Antibody Fv variants against a Dorea acyl carrier-related protein

The target is the peptide maturation system acyl carrier-related protein from Dorea.

Target sequence: MEIEKKLEDIFRYVGIDFGVNEKLRGENLLGIKIGLKARDLLIIYLKIEKMFKIKIPEKAIVNGEFNTYWSILNIIKNEKGIK

Starting Fv, numbered sequentially along each chain: VH: QVQLQQSDAELVKPGASVKISCKASGYTVTSYLMHWVKQKPEQGLEWIGYITPKDGVAKYNEKFKGKATLTADKSSSTAYMQLNSLTSEDSAVYFCKMQKEDYWGQGTTLTVSS VL: DIVMTQSQKFMSTSLGNRVSVTCKASQNTDGLIAWFQQKPGQSPKTLIYSEFFRNSGVPDRFTGSGSGTDFTLTINNVQSEDLAEYFCQQFFSLPYTFGGGTKLEIK

All complexes here are modelled, and the binding outcomes drawn from them are predictions rather than measurements.

The first variant combines VH Leu33Val and VL Phe53Leu. In the starting Fv, the initial reference, Leu33 rests against target Arg12 and Gly15, sharing a backbone hydrogen bond with the latter, while Phe53 covers target Leu42, Ile43 and Leu46. Computed binding goes down sharply. The model yields no reliable pose, so contacts cannot explain the loss.

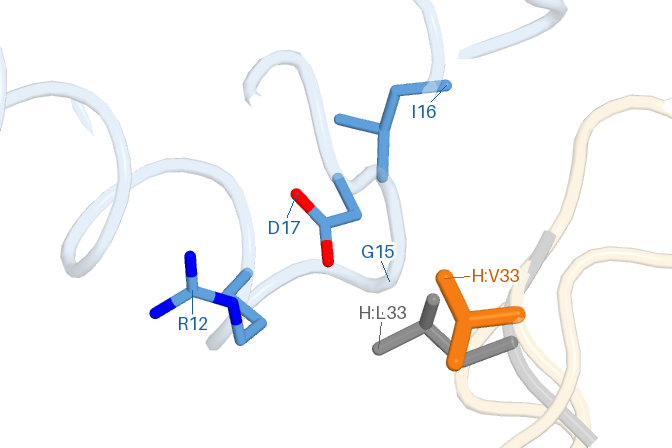
VH Leu33Val near target Arg12 and Gly15, with the old side chain gray, the new one orange and target residues blue. Dashes in these pictures mark polar contacts in a single prediction; a bond that most other predictions lack is treated as absent in the text.

VL Phe53Leu is next paired with VH Glu101Asp, at a CDR-H3 position with no steady target contact. The modelled interaction gets weaker. Asp101 gains a salt bridge to target Lys37, but Leu53 only grazes target Ile43. Leucine is probably too small to cover the hydrophobic helix face that the ring spans.

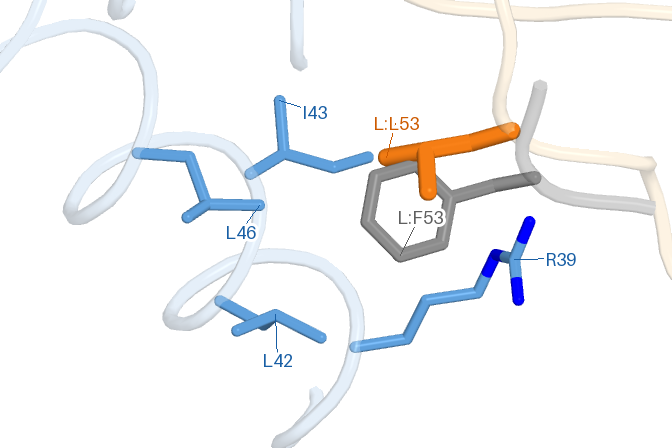
VL Phe53Leu beside target Leu42, Ile43 and Leu46.

VH Asp55Glu and VL Ile33Val alter, respectively, a residue lying against target Val20 and one whose backbone bonds to target Tyr13. Predicted binding is essentially unchanged, and the reference stays. The longer Glu55 reaches target Asn21 with a hydrogen bond while Val33 scarcely meets target Tyr13, so the effects may cancel.

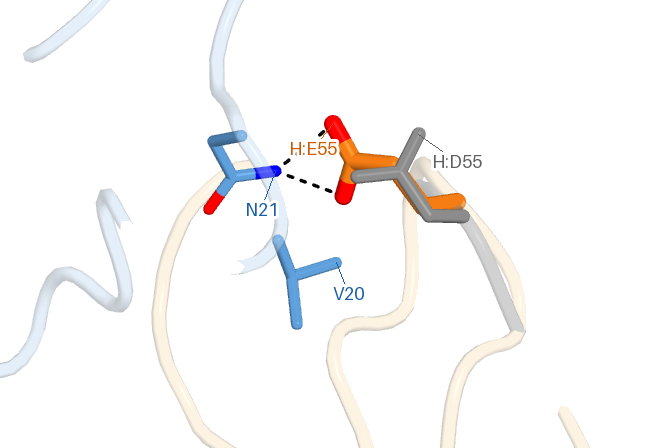
VH Asp55Glu with target Val20 and Asn21.

VH Asp55Lys reverses the charge beside target Val20, and VL Phe53Trp enlarges the ring over target Leu42, Ile43 and Leu46. The pair is computed to be neutral and is not kept. Both new residues retain those contacts, suggesting that VH 55 need not be acidic and that VL 53 accepts another aromatic.

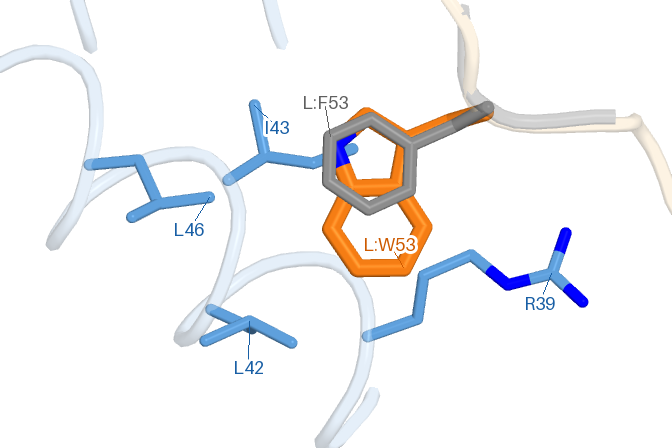
VL Phe53Trp beside target Leu42, Ile43 and Leu46.

VH Leu33Phe changes the leucine against target Arg12 and Gly15, together with VL Glu51Ser at the CDR-L2 residue that forms salt bridges to target Lys47 and Lys50. This is predicted to diminish binding greatly. No dependable pose emerges, so crowding by the ring and loss of charge pairing are only possibilities.

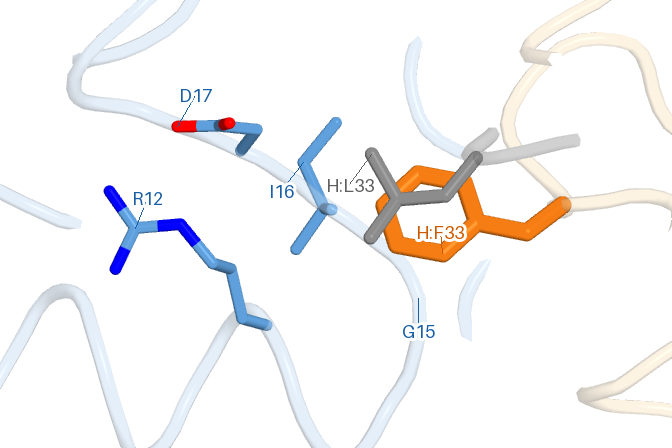
VH Leu33Phe near target Arg12 and Gly15.

VL Tyr49Asp and VL Phe91Asn replace aromatics with small polar residues. Framework Tyr49 bonds to target Arg39 and lies against it and Ile43; Phe91 in CDR-L3 touches target Tyr13. The variant is computed to be unfavorable. Its pose is too uncertain to interpret, though lost aromatic packing is a plausible cause.

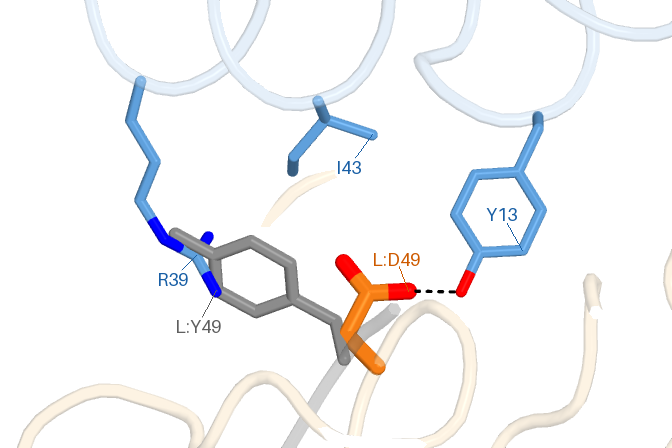
VL Tyr49Asp with target Tyr13, Arg39 and Ile43.

VH Tyr32Phe comes with VH Val57Gly. Tyr32 contacts target Gly15, Ile16 and Leu36 and bonds to the target backbone at Ile34 and Gly35, while Val57 touches target Val20. Computed binding holds level, leaving the reference in place. Phe32 keeps the packing without the hydrogen bonds, and Gly57 hardly reaches Val20. A new bond from VH Ser31 to the target Ile34 backbone may compensate.

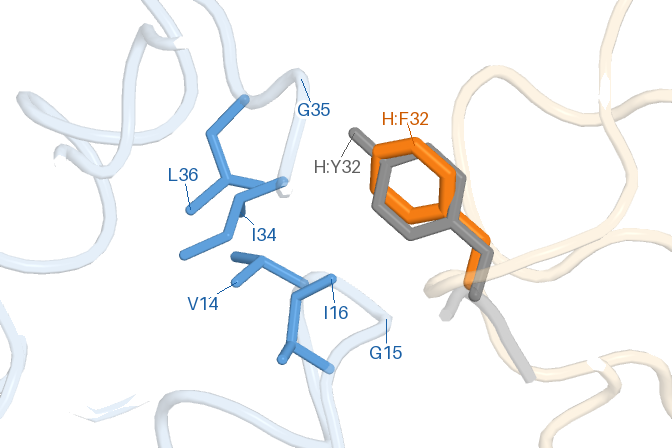
VH Tyr32Phe among target Gly15, Ile16, Ile34, Gly35 and Leu36.

VH Val29Ser changes a CDR-H1 residue that only brushes the target loop at Ile32, Lys33 and Ile34. The mutation is predicted to boost binding, and this variant becomes the reference. Ser29 hydrogen-bonds to the target backbone at Lys33 and Ile34, although VH Tyr32 loses some contacts. A small hydroxyl group probably suits this exposed backbone better than valine's methyl groups.

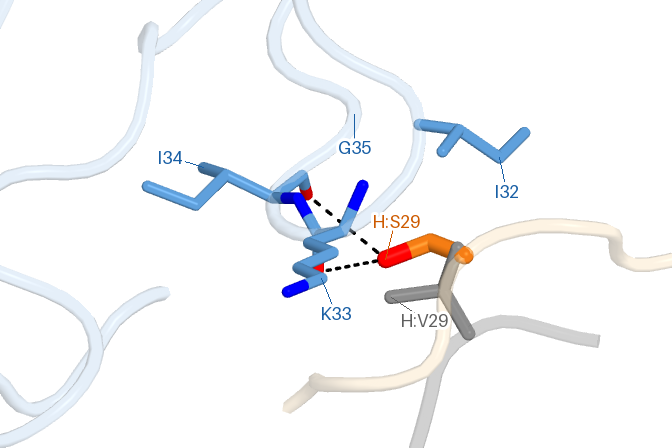
VH Val29Ser beside target Ile32, Lys33 and Ile34.

On that background come VH Lys54Glu and VL Leu32Met. Lys54 leans on target Leu24, and Leu32 on target Tyr13 and Lys47. The modelled interaction gets stronger, and both mutations carry forward. Met32 keeps target Tyr13 and reaches Ile10 and Met51, whereas Glu54 only skims target Asn21. Flexible methionine may fill the hydrophobic space better, but neither mutation is tested alone.

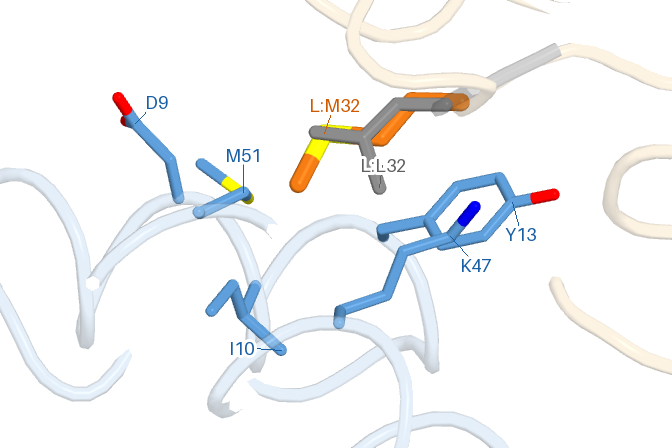
VL Leu32Met among target Ile10, Tyr13, Lys47 and Met51.

VL Arg54Lys changes a CDR-L2 residue in marginal contact with target Arg39. Predicted binding stays about the same, as lysine keeps both the charge and the glancing contact. The reference retains arginine.

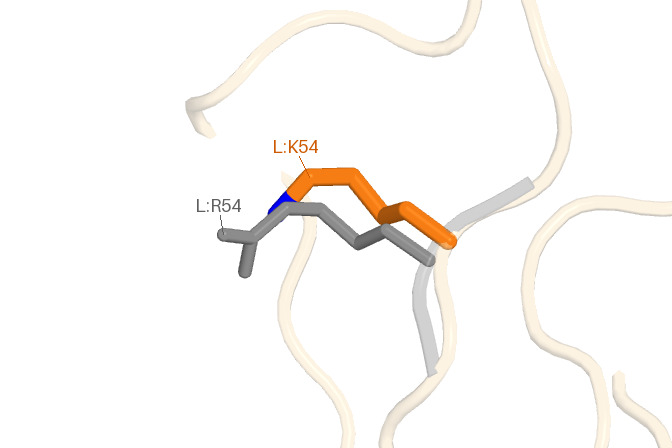
VL Arg54Lys, with no target residue close enough to draw.

VH Leu33Gly removes the side chain against target Gly15, and VH Asp55Arg replaces a residue that now touches target Val20 and bonds to Asn21. Computed binding goes down steeply. Gly33 makes a backbone bond to Gly15 without packing, and Arg55 contacts Val20 and bonds to its backbone. Lost packing or a looser CDR-H1 could be responsible, as could the bulky arginine.

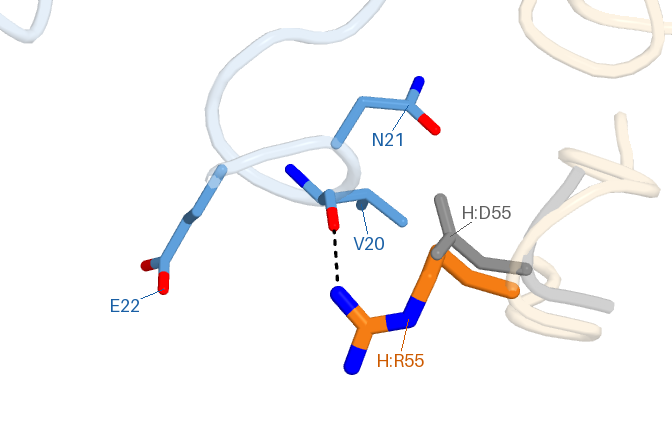
VH Asp55Arg near target Val20, Asn21 and Glu22.

VL Tyr49Pro and VL Ser50Met alter neighbors: Tyr49 lies against target Arg39, and Ser50 bonds to target Tyr13 and Lys47. The modelled interaction gets much weaker. Both new residues make backbone bonds to Tyr13, and Met50 presses against target Tyr13, Ile43 and Lys47, but the ring contact with Arg39 and serine's bond to Lys47 disappear. Proline may also strain the entry to CDR-L2.

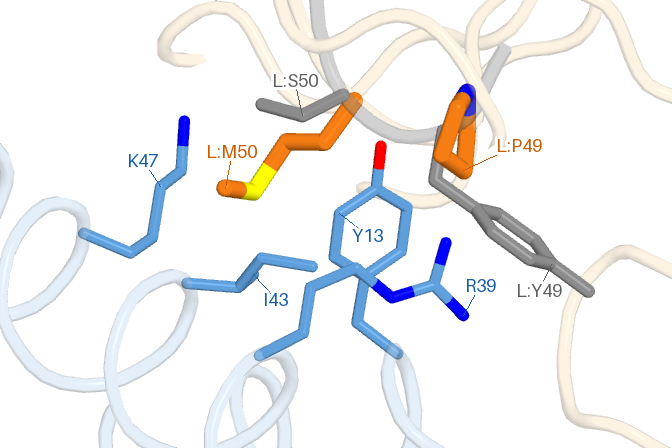
VL Tyr49Pro and Ser50Met with target Tyr13, Arg39, Ile43 and Lys47.

VL Phe53Gln, alone, replaces the ring over target Leu42, Ile43 and Leu46 with an amide. It is predicted to diminish binding. Gln53 makes only faint contact with these residues. Taken with the leucine and tryptophan variants, this suggests that the patch favors a broad aromatic surface.

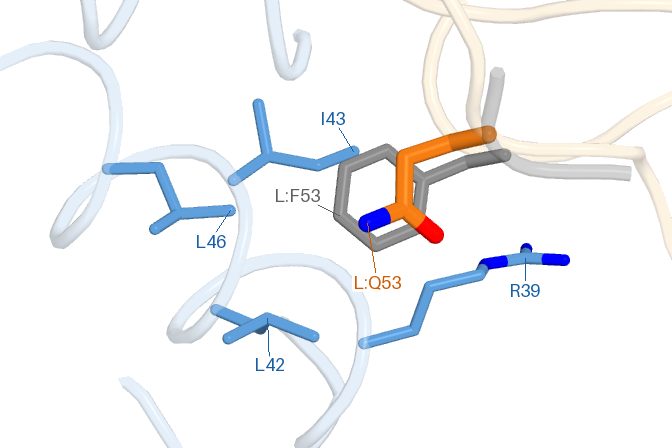
VL Phe53Gln beside target Leu42, Ile43 and Leu46.

VH Asp55Ser is paired with VL Asp30Tyr. Asp55 contacts target Val20 and Asn21; Asp30 in CDR-L1 touches target Met51 and bonds through its backbone to target Lys47. Computed binding goes up, making this the reference. Tyr30 keeps those contacts and adds packing against target Lys50. Ser55 bonds to target Asn21 through backbone and side chain, and VH Thr52 gains a bond there too. The added ring surface, the polar network or both may account for the gain.

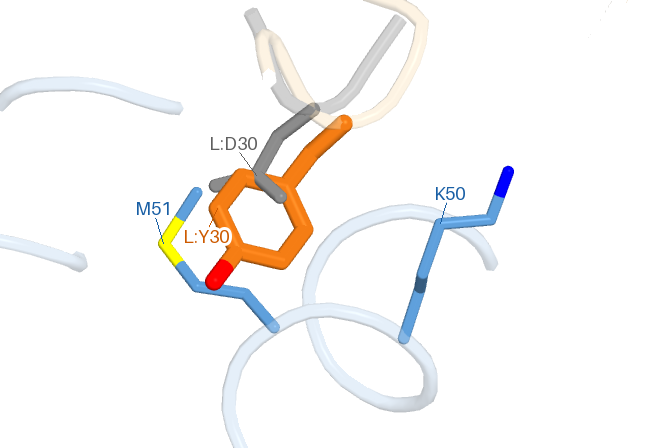
VL Asp30Tyr with target Lys50 and Met51.

VH Leu33Asn and VL Phe92Arg replace residues resting on target Gly15 and Met51, respectively. The modelled interaction is about as strong as before, and neither is kept. Asn33 hydrogen-bonds to the Gly15 backbone, while Arg92 retains Met51 and adds a salt bridge to target Asp9. These polar contacts may offset the lost leucine packing.

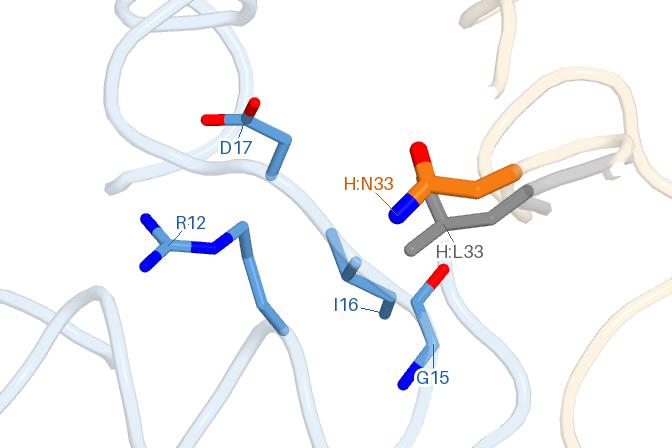
VH Leu33Asn near target Arg12 and Gly15.

VH Tyr50Trp and VH Glu54Trp both lie in CDR-H2, where Tyr50 sits against target Arg12 and bonds to Asp17, and Glu54 now touches target Asn21 and Leu24. The pair is computed to be strongly unfavorable. Trp50 keeps only Arg12, Trp54 meets Asp17 instead of its former partners, and VH Ser55 loses its backbone bond to Asn21. The large rings probably displace the loop.

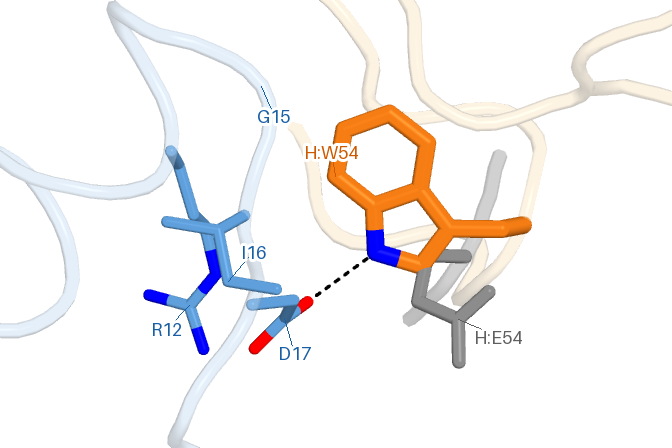
VH Glu54Trp near target Arg12 and Asp17, with the old binder laid onto the new pose.

VH Ser29Arg and VH Tyr50Pro replace the serine bonded to the target Lys33 backbone and the tyrosine against target Arg12 and Asp17. Computed binding goes down. Arg29 still engages the target loop, bonding to the backbone of Ile32 and Ile34, but Pro50 has no lasting contact. Losing tyrosine's interactions is the likelier cause, though the pairing leaves this open.

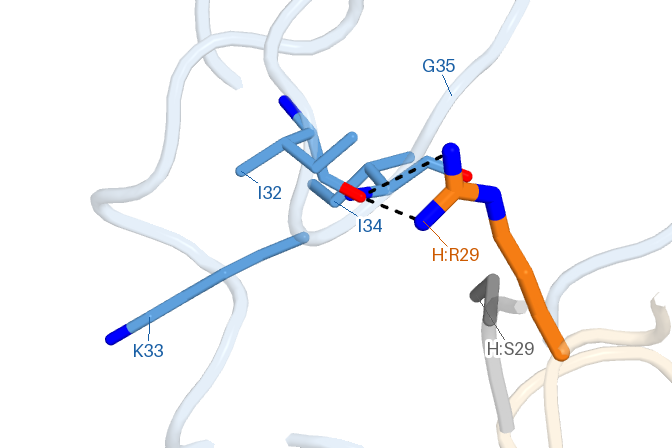
VH Ser29Arg beside target Ile32, Lys33, Ile34 and Gly35.

The best design carries VH Val29Ser, Lys54Glu and Asp55Ser with VL Asp30Tyr and Leu32Met. It is predicted to bind far better than the starting Fv, and its interface is modelled with confidence.

Final Fv: VH: QVQLQQSDAELVKPGASVKISCKASGYTSTSYLMHWVKQKPEQGLEWIGYITPESGVAKYNEKFKGKATLTADKSSSTAYMQLNSLTSEDSAVYFCKMQKEDYWGQGTTLTVSS VL: DIVMTQSQKFMSTSLGNRVSVTCKASQNTYGMIAWFQQKPGQSPKTLIYSEFFRNSGVPDRFTGSGSGTDFTLTINNVQSEDLAEYFCQQFFSLPYTFGGGTKLEIK

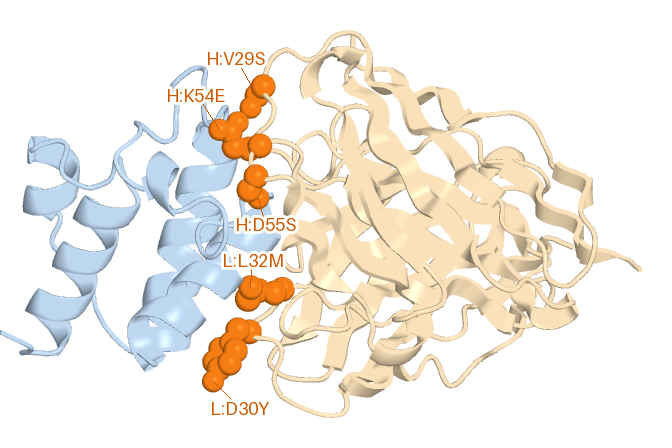
The final complex, with the target pale blue, the binder pale orange and side chains that differ from the start as orange spheres.

Against the target's helices, the predictions favor aromatic and hydrophobic residues edged with polar partners. That means an aromatic at VL 53 over target Leu42, Ile43 and Leu46, VL Tyr49 against target Arg39, and VL Met32 and Phe91 around target Tyr13. VL Tyr30 covers target Lys50 and Met51, while small VL Ser50 and acidic VL Glu51 engage target Lys47.

Against the target's loops, they favor small hydrogen-bonding residues: serine at VH 29 for the backbone near target Lys33, and serine at VH 55 for target Asn21. They also favor keeping VH Tyr50 against target Arg12 and Asp17, and leucine, or possibly asparagine, at VH 33 beside target Gly15.

The clearest change to avoid is loss of the ring at VL 53. Predicted binding also falls in variants with valine, phenylalanine or glycine at VH 33, tryptophans at VH 50 and 54, or other replacements of VH Tyr50 or VL Tyr49. Among these preferences, only those at VH 29 and VL 53 have support from single mutations; the rest are inferred from paired changes and modelled contacts.